# Side-chain changes in a minibinder against a VapC family toxin

The target is a bacterial VapC family toxin from a type II toxin-antitoxin system.

Target sequence: MLDTHTLIWFLNGNETNLSAKARRLITDSANISYVSIASLWEMAIKIRLGSLSFEPGYNNLLALIDQNGFELLPVTFQHTSQLLTLPMHHRDPFDRLLIAQSIIENLLFITADAHIHQYDVDWVW

Starting minibinder, 64 residues: QNIFSKSQRYLLFLAIMQASYPDEEFLKAYNENKDKDPKEYVRIMLKKAGYFSDEEIEEFLKFL

A model of the two together, with the target as the first chain:
Amino acid sequence: MLDTHTLIWFLNGNETNLSAKARRLITDSANISYVSIASLWEMAIKIRLGSLSFEPGYNNLLALIDQNGFELLPVTFQHTSQLLTLPMHHRDPFDRLLIAQSIIENLLFITADAHIHQYDVDWVW
Amino acid sequence: QNIFSKSQRYLLFLAIMQASYPDEEFLKAYNENKDKDPKEYVRIMLKKAGYFSDEEIEEFLKFL
């Protein structure tokens, strides 16, 4: 699972913001990187409001995800149920949904965010 | 389109409301208002959570 910032940095070509480990995991053809549909929704809202810049343009996002062999992960009811028991270590609802999805789907969560590192989730950076 | 189907939008809104609260007590209280317009219900819940700006909330509601 890529967090939203990791996805943006990778697709923007700002790879200097990625750790060497994150870059290796994402680019290794033996791995499948998952992107939550919630990250696409978060990006759309923030771009429309001017709080996020995505240099390739939002219209290119799905093509870029496909070209990189990333898998889109939909939200299931089970993901929403996991949130009911997730501790509140920070307040970002999009991050907390992605954490819940990573737990349910048994995915490594690739994130530099120290707030997310407080959760009992398999994170890497 | 297919990635934002009606059921996916509903599940996304449910998830974001649940993720915005430390427990489900607040969601239960709002479920007692079954006859309210769904957009107004979501607006009240997200506003009371206090994470999102009014502008962000209105962008969320465009998907509902």
């Amino acid at each position: 699972m890529l967090d939203t910032h990791t996805l943006i940095w990778f697709l923007n070509g700002n790879e200097t913001n990625l750790s060497a480990k994150a870059r290796r995991l994402i680019t290794d053809s033996a791995n499948i990187s998952y992107v939550s549909i919630a990250s696409l929704w978060e990006m759309a809202i923030k771009i429309r409001l001017g709080s996020l810049s995505f240099e390739p343009g939002y219209n290119n996002l799905l093509a870029l995800i496909d070209q990189n062999g990333f898998e889109l992960l939909p939200v299931t009811f089970q993901h929403t149920s996991q949130l009911l028991t997730l501790p509140m270590h920070h307040r970002d609802p999009f991050d907390r949904l992605l954490i819940a999805q990573s737990i349910i789907e048994n995915l490594l969560f690739i994130t530099a965010d120290a707030h997310i590192h407080q959760y009992d989730v398999d994170w890497v950076w | 389109q297919n990635i934002f189907s009606k059921s996916q939008r509903y599940l996304l809104f449910l998830a974001i409301m649940q993720a915005s609260y430390p427990d489900e007590e607040f969601l239960k209280a709002y479920n007692e208002n079954k006859d309210k317009d769904p957009k107004e219900y979501v607006r009240i819940m997200l506003k009371k959570a206090g994470y999102f700006s009014d502008e962000e909330i209105e962008e969320f509601l465009k998907f509902l």

The site on the target is largely helical. It offers nonpolar side chains such as Ile37, Trp41, Ile45, Phe77, Leu84, Pro93 and Phe94, along with the charged Arg48, Arg91, Asp92 and Arg96. The binder faces it mainly with helices 1 and 4 and nearby loops.

Every verdict on binding comes from a predicted interface, so structures and outcomes are computed, not measured. Each mutant is made from and compared with the reference, the best design so far, which is initially the starting sequence.

## Tyr21 to Met

Problem: Binder Tyr21, in the loop after helix 1, only grazes target Met88 and Arg96. What does a change to Met do?

Solution: Predicted binding is about the same, and the reference stays. Met21 brushes target Met88. Binder Ile16 gains contact with target Trp41 while binder Pro22 loses Met88, shifts that may offset each other.

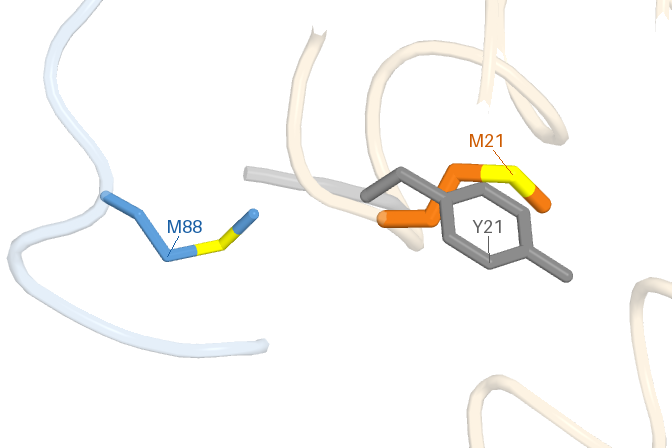
Tyr21 to Met beside target Met88, with the old side chain gray, the new one orange and target residues blue. These views use one predicted model apiece and draw its polar contacts as dashes; the text follows the consensus of the predictions, so the two can differ.

## Ile16 to Glu

Problem: In binder helix 1, Ile16 rests against target Pro93 and Phe94. How does Glu fare there?

Solution: Predicted binding is far weaker, so Ile16 stays. The mutant cannot be placed reliably on the target, leaving its contacts unknown. Burying a charge against nonpolar rings is the likely cost.

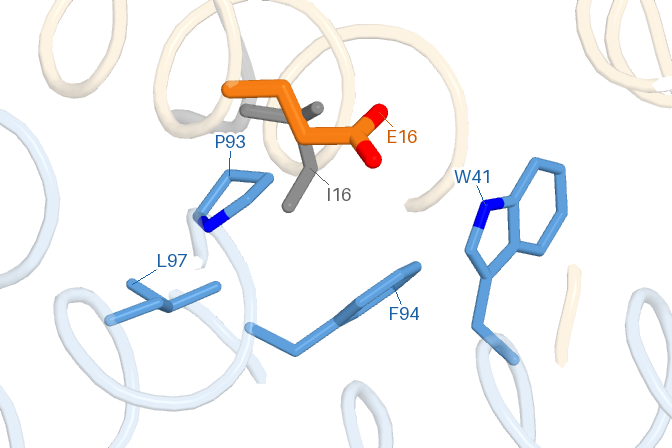
Ile16 to Glu, with target Trp41, Pro93, Phe94 and Leu97.

## Asp23 to Lys

Problem: Asp23, in binder helix 2, makes no consistent contact with the target. What happens with Lys?

Solution: The mutant has stronger predicted binding and becomes the reference. Lys23 lies against target Leu84, and binder Ile16 adds contact with target Trp41. Lysine's long hydrocarbon stem probably reaches nonpolar surface that the short Asp cannot.

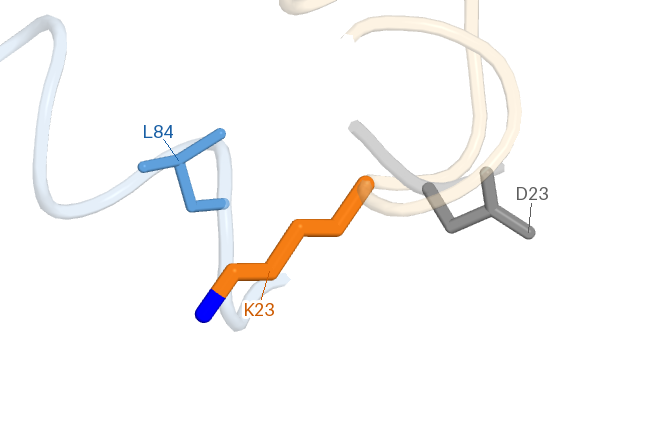
Asp23 to Lys, with target Leu84.

## Glu55 to Asp

Problem: Glu55, in binder helix 4, lightly touches target Leu49. Does shortening it to Asp matter?

Solution: Predicted binding hardly moves, and Glu55 is retained. Asp55 keeps both the charge and the faint contact with Leu49, which suggests that the extra length contributes little.

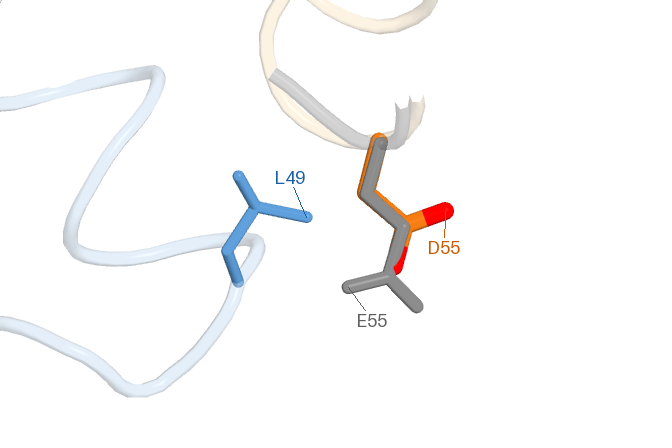
Glu55 to Asp, with target Leu49.

## Gln8 to Leu

Problem: Gln8, in binder helix 1, contacts target Ile37 and Pro74 and hydrogen-bonds to the backbone of Val75. What follows from a change to Leu?

Solution: Predicted binding is much weaker, so the reference keeps Gln8. Leu8 holds only Ile37. Binder Leu12 loses that same target residue, and binder Leu14 and Gln18 lose target Thr80. Leucine's side chain cannot form the hydrogen bond, which probably helps seat the whole helix.

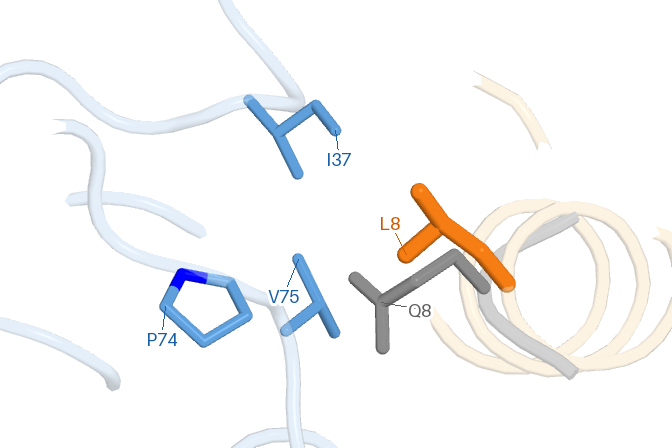
Gln8 to Leu, with target Ile37, Pro74 and Val75.

## Gln18 to Gly

Problem: Toward the end of binder helix 1, Gln18 lies against target Thr80 and Leu84. How does Gly compare?

Solution: Gly gives weaker predicted binding and is set aside. Both contacts disappear, leaving a slight touch on target Arg96. The missing side chain likely explains this, and glycine may also loosen the helix.

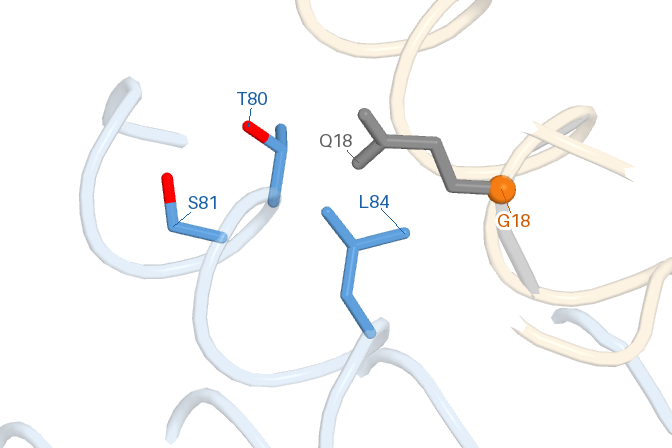
Gln18 to Gly, with target Thr80, Ser81 and Leu84.

## Leu11 to Ile

Problem: Leu11, in binder helix 1, spans target Val75, Thr76 and Phe77. What does its isomer Ile do?

Solution: Predicted binding weakens, and Leu11 stays. Ile11 retains only Val75, although binder Glu55 settles against target Leu49. Isoleucine branches closer to the backbone, so its shape probably covers this patch less well.

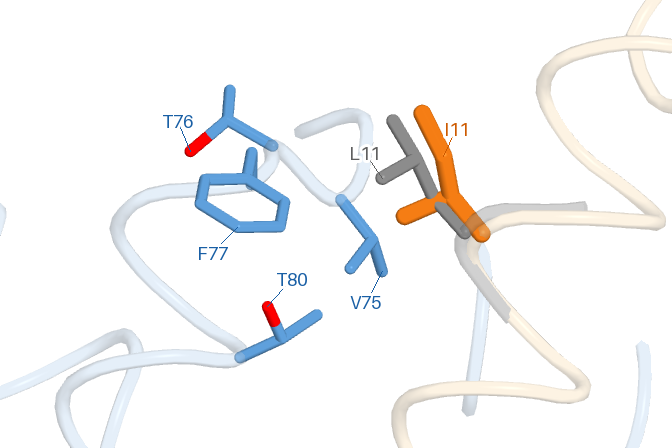
Leu11 to Ile, with target Val75, Thr76, Phe77 and Thr80.

## Glu56 to Gly

Problem: Glu56, in binder helix 4, leans on target Leu49. What is the effect of Gly?

Solution: The result is weaker predicted binding, so the reference stands. Gly56 merely skims target Ile45 and Leu49. Binder Ile16 loses target Trp41, binder Phe52 loses target Pro93, and binder Tyr51 trades target Arg91 for Phe94. A more flexible helix could account for these scattered shifts.

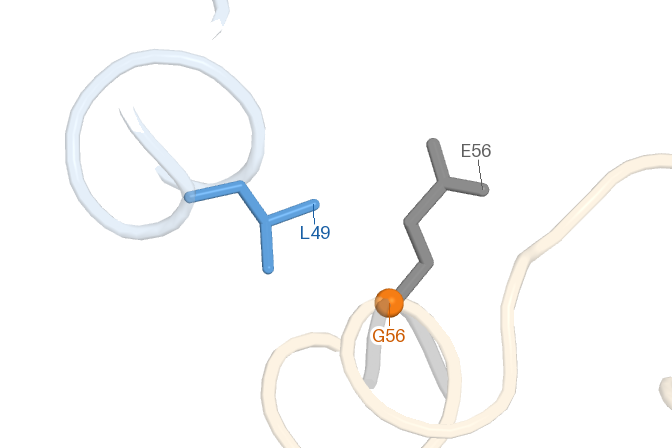
Glu56 to Gly, with target Leu49.

## Leu12 to Asp

Problem: Leu12, in binder helix 1, sits among target Ile37, Ala38, Trp41 and Val75. How does the interface respond to Asp?

Solution: Predicted binding becomes far weaker, and Leu12 is kept. Asp12 touches and hydrogen-bonds to Trp41 but loses the other partners. Binder Arg9, Glu55 and Glu56 gain contacts, while binder Gln8 loses target Pro74 and binder Leu11 and Leu14 lose target Phe77. The gains apparently cannot pay for a charge in a nonpolar pocket.

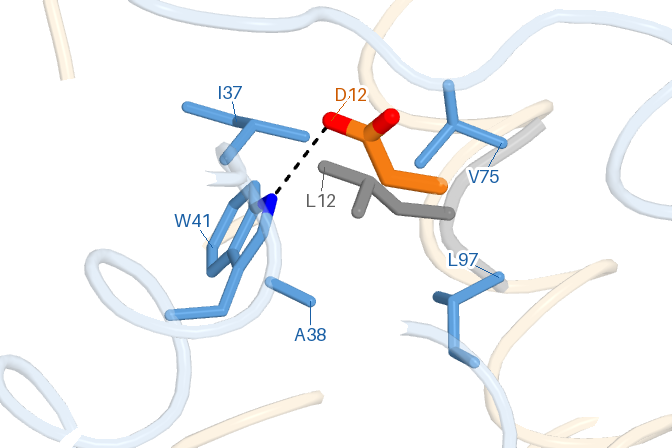
Leu12 to Asp, with target Ile37, Ala38, Trp41, Val75 and Leu97.

## Tyr21 to Met alongside Lys23

Problem: With Lys23 in the reference, the binder's loop residue Tyr21 has no steady partner on the target. What does Met do in this setting?

Solution: Predicted binding is stronger, and Met21 joins Lys23 in the reference. It only brushes target Met88, so the contacts do not explain the gain. The same change is neutral in the starting design, suggesting that its effect depends on its neighbours.

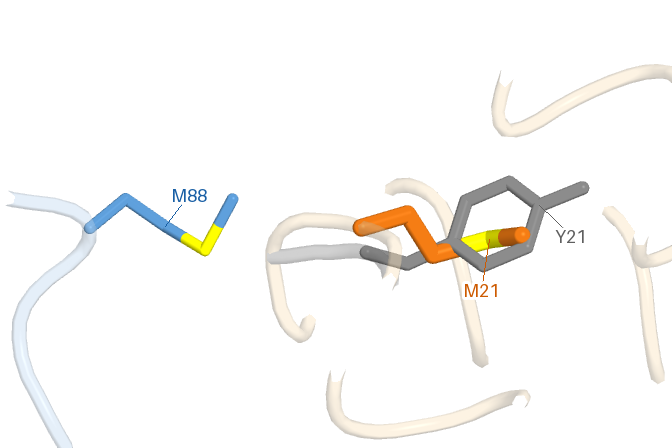
Tyr21 to Met, with target Met88.

## Ser20 to Ile

Problem: Ser20, at the end of binder helix 1, grazes target Met88, Pro93 and Arg96. How does Ile fare?

Solution: This mutant shows weaker predicted binding and is not carried forward. Ile20 presses on Pro93, and binder Ala15 gains target Thr80. Added contacts do not explain a loss, but the branched side chain may crowd the helix end.

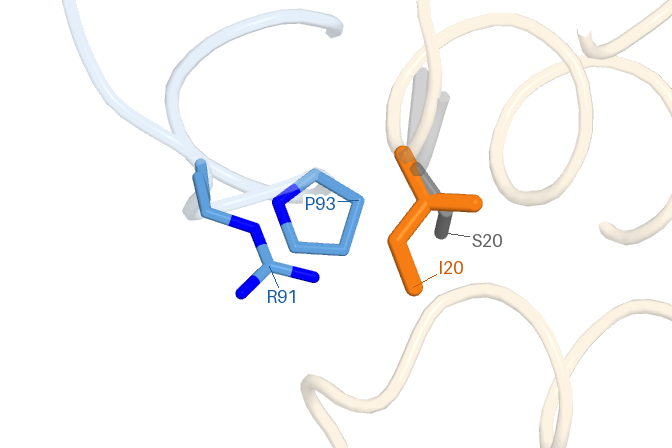
Ser20 to Ile, with target Arg91 and Pro93.

## Ala19 to Lys

Problem: Ala19, in binder helix 1, meets target Leu83 and Pro93, and its backbone hydrogen-bonds to target Arg96. What happens with Lys?

Solution: Predicted binding is far weaker, and Ala19 remains. No dependable bound arrangement emerges. Lysine is probably too long for a space that suits a methyl group, and its charge may be repelled by target Arg91 and Arg96.

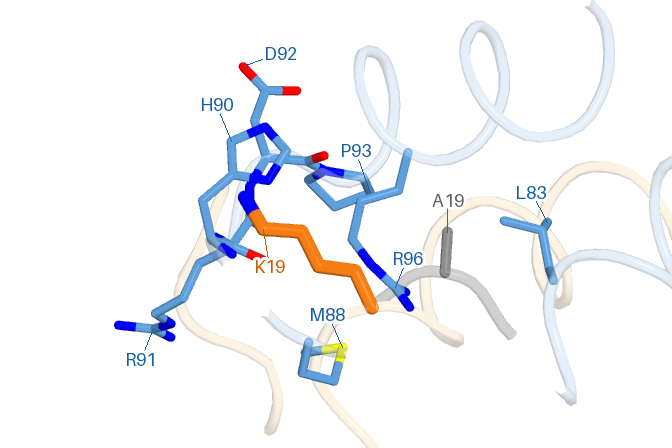
Ala19 to Lys, laid onto the reference's pose, with target Leu83, Met88, Arg91, Asp92, Pro93 and Arg96.

## Leu11 to Ala

Problem: Binder Leu11 reaches from helix 1 to target Val75, Thr76 and Phe77. What does Ala do here?

Solution: Ala makes predicted binding weaker, leaving the reference as it is. Ala11 touches only Val75, and binder Leu14 loses target Thr80. Both Ala and Ile give up Thr76 and Phe77, so leucine's reach seems to matter.

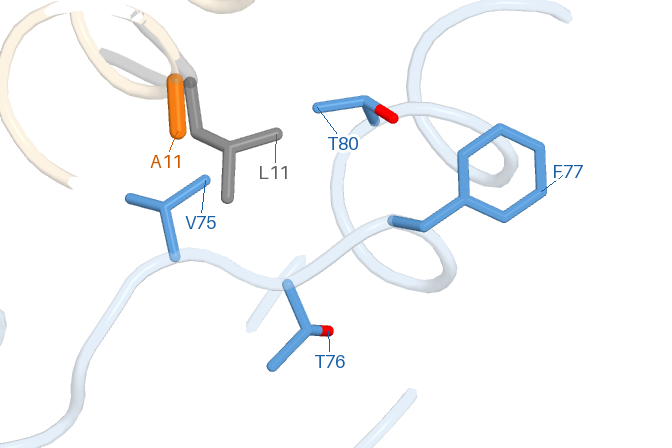
Leu11 to Ala, with target Val75, Thr76, Phe77 and Thr80.

## Ile16 to Glu alongside Met21 and Lys23

Problem: Ile16, in binder helix 1, now contacts target Trp41 as well as Pro93 and Phe94. How does Glu fare in this reference?

Solution: Predicted binding is again much weaker, and Ile16 stays. Glu16 keeps Pro93 and Phe94 and hydrogen-bonds to the Phe94 backbone, but loses Trp41. That bond probably cannot repay the cost of stripping water from a carboxylate.

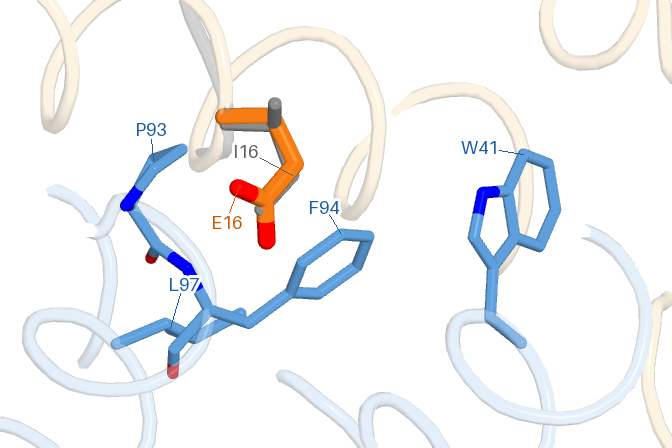
Ile16 to Glu, with target Trp41, Pro93, Phe94 and Leu97.

## Phe60 to Met

Problem: Phe60, in binder helix 4, rests on target Trp41, Ile45 and Phe94. What follows from a change to Met?

Solution: Predicted binding strengthens, so Met60 enters the reference. It keeps Trp41 and Ile45 and gives up Phe94, while binder Ser20 settles onto target Pro93. A flexible nonpolar chain may let the surfaces fit together better than a rigid ring does.

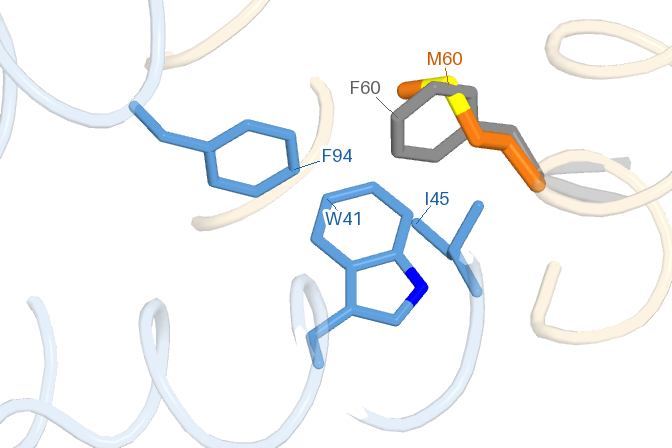
Phe60 to Met, with target Trp41, Ile45 and Phe94.

## Glu55 to Asp alongside Met60

Problem: Glu55, in binder helix 4, now lies against target Leu49. What does Asp do in this setting?

Solution: Predicted binding is essentially unchanged, and the reference keeps Glu55. Asp55 only just reaches Leu49, suggesting that this contact carries little weight.

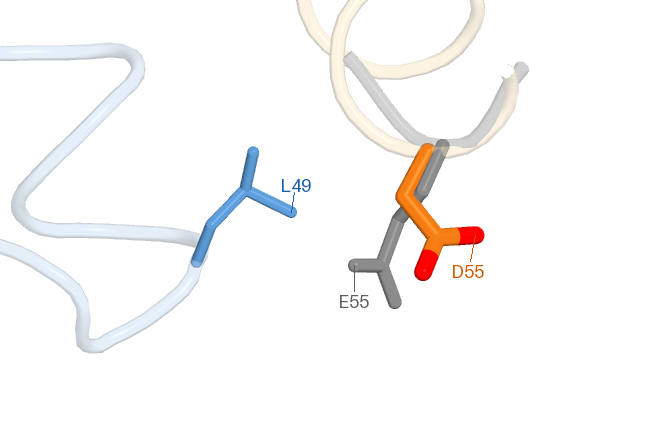
Glu55 to Asp, with target Leu49.

## Leu14 to Val

Problem: Leu14, in binder helix 1, contacts target Phe77 and Thr80. How does the smaller Val compare?

Solution: The two are about level in predicted binding, so Leu14 stays. Val14 keeps Thr80, but both it and binder Leu11 lose Phe77. Contact with that ring may therefore be dispensable on its own.

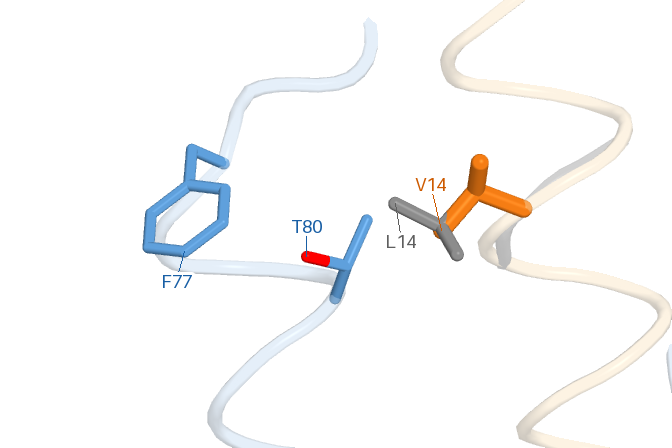
Leu14 to Val, with target Phe77 and Thr80.

## Ser20 to Phe

Problem: Ser20, closing binder helix 1, now rests on target Pro93. What is the effect of Phe?

Solution: Far weaker predicted binding results, and Ser20 is retained. Phe20 still meets Pro93 and binder Ala15 gains target Thr80, but the backbone of binder Gly50 loses its hydrogen bond to target Arg91. Together with the Ile mutant, this suggests there is little room at position 20.

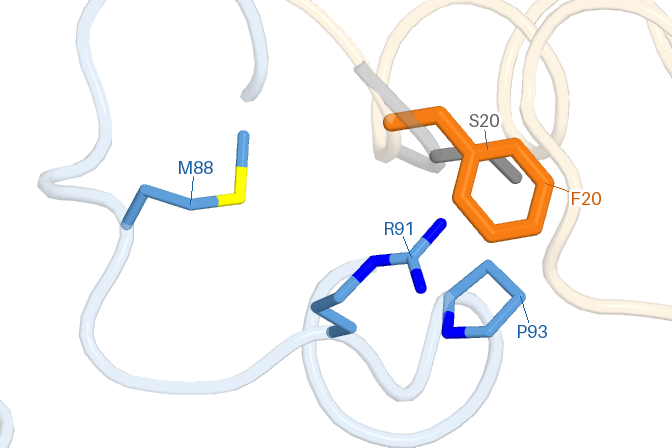
Ser20 to Phe, with target Met88, Arg91 and Pro93.

## Tyr21 to Met, Asp23 to Lys and Phe60 to Met together

The best design overall carries these three changes. Its predicted binding is far stronger than that of the starting design, and its interface is modelled with confidence.

Final sequence: QNIFSKSQRYLLFLAIMQASMPKEEFLKAYNENKDKDPKEYVRIMLKKAGYFSDEEIEEMLKFL

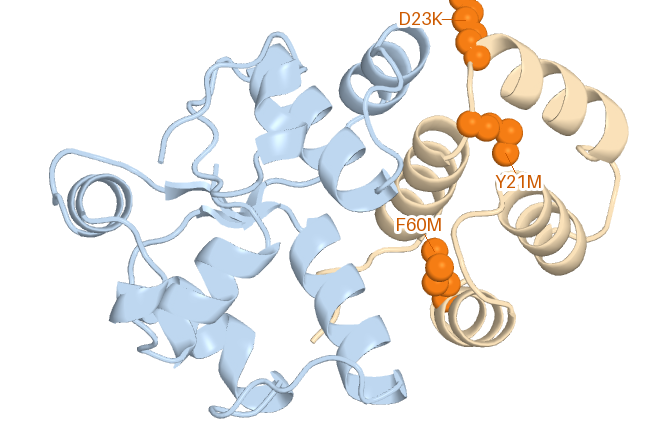
The whole final complex, with the target pale blue, the binder pale orange, and binder Met21, Lys23 and Met60 as orange spheres.

## What this target wants from a binder

The predictions favor an interface built around binder helix 1. They prefer nonpolar Leu11, Leu12 and Ile16 against the surface formed by target Val75, Thr76, Ile37, Trp41, Pro93 and Phe94. They also favor Gln8 for its hydrogen bond to the target backbone, Gln over Gly at position 18, and small residues at 19 and 20.

Elsewhere on the binder, they favor Met21 in the presence of Lys23, which reaches target Leu84, and a flexible Met60 against target Trp41 and Ile45. Binder Phe4, Tyr51 and Phe52 add aromatic contacts, and Glu59 forms a salt bridge with target Arg48, though no mutant tests these. Binder position 14 tolerates Val, and 55 tolerates Asp.

The predictions argue against acidic side chains at binder positions 12 and 16, Leu at 8, Ile or Ala at 11, Lys at 19, bulk at 20, and Gly at the helical positions 18 and 56.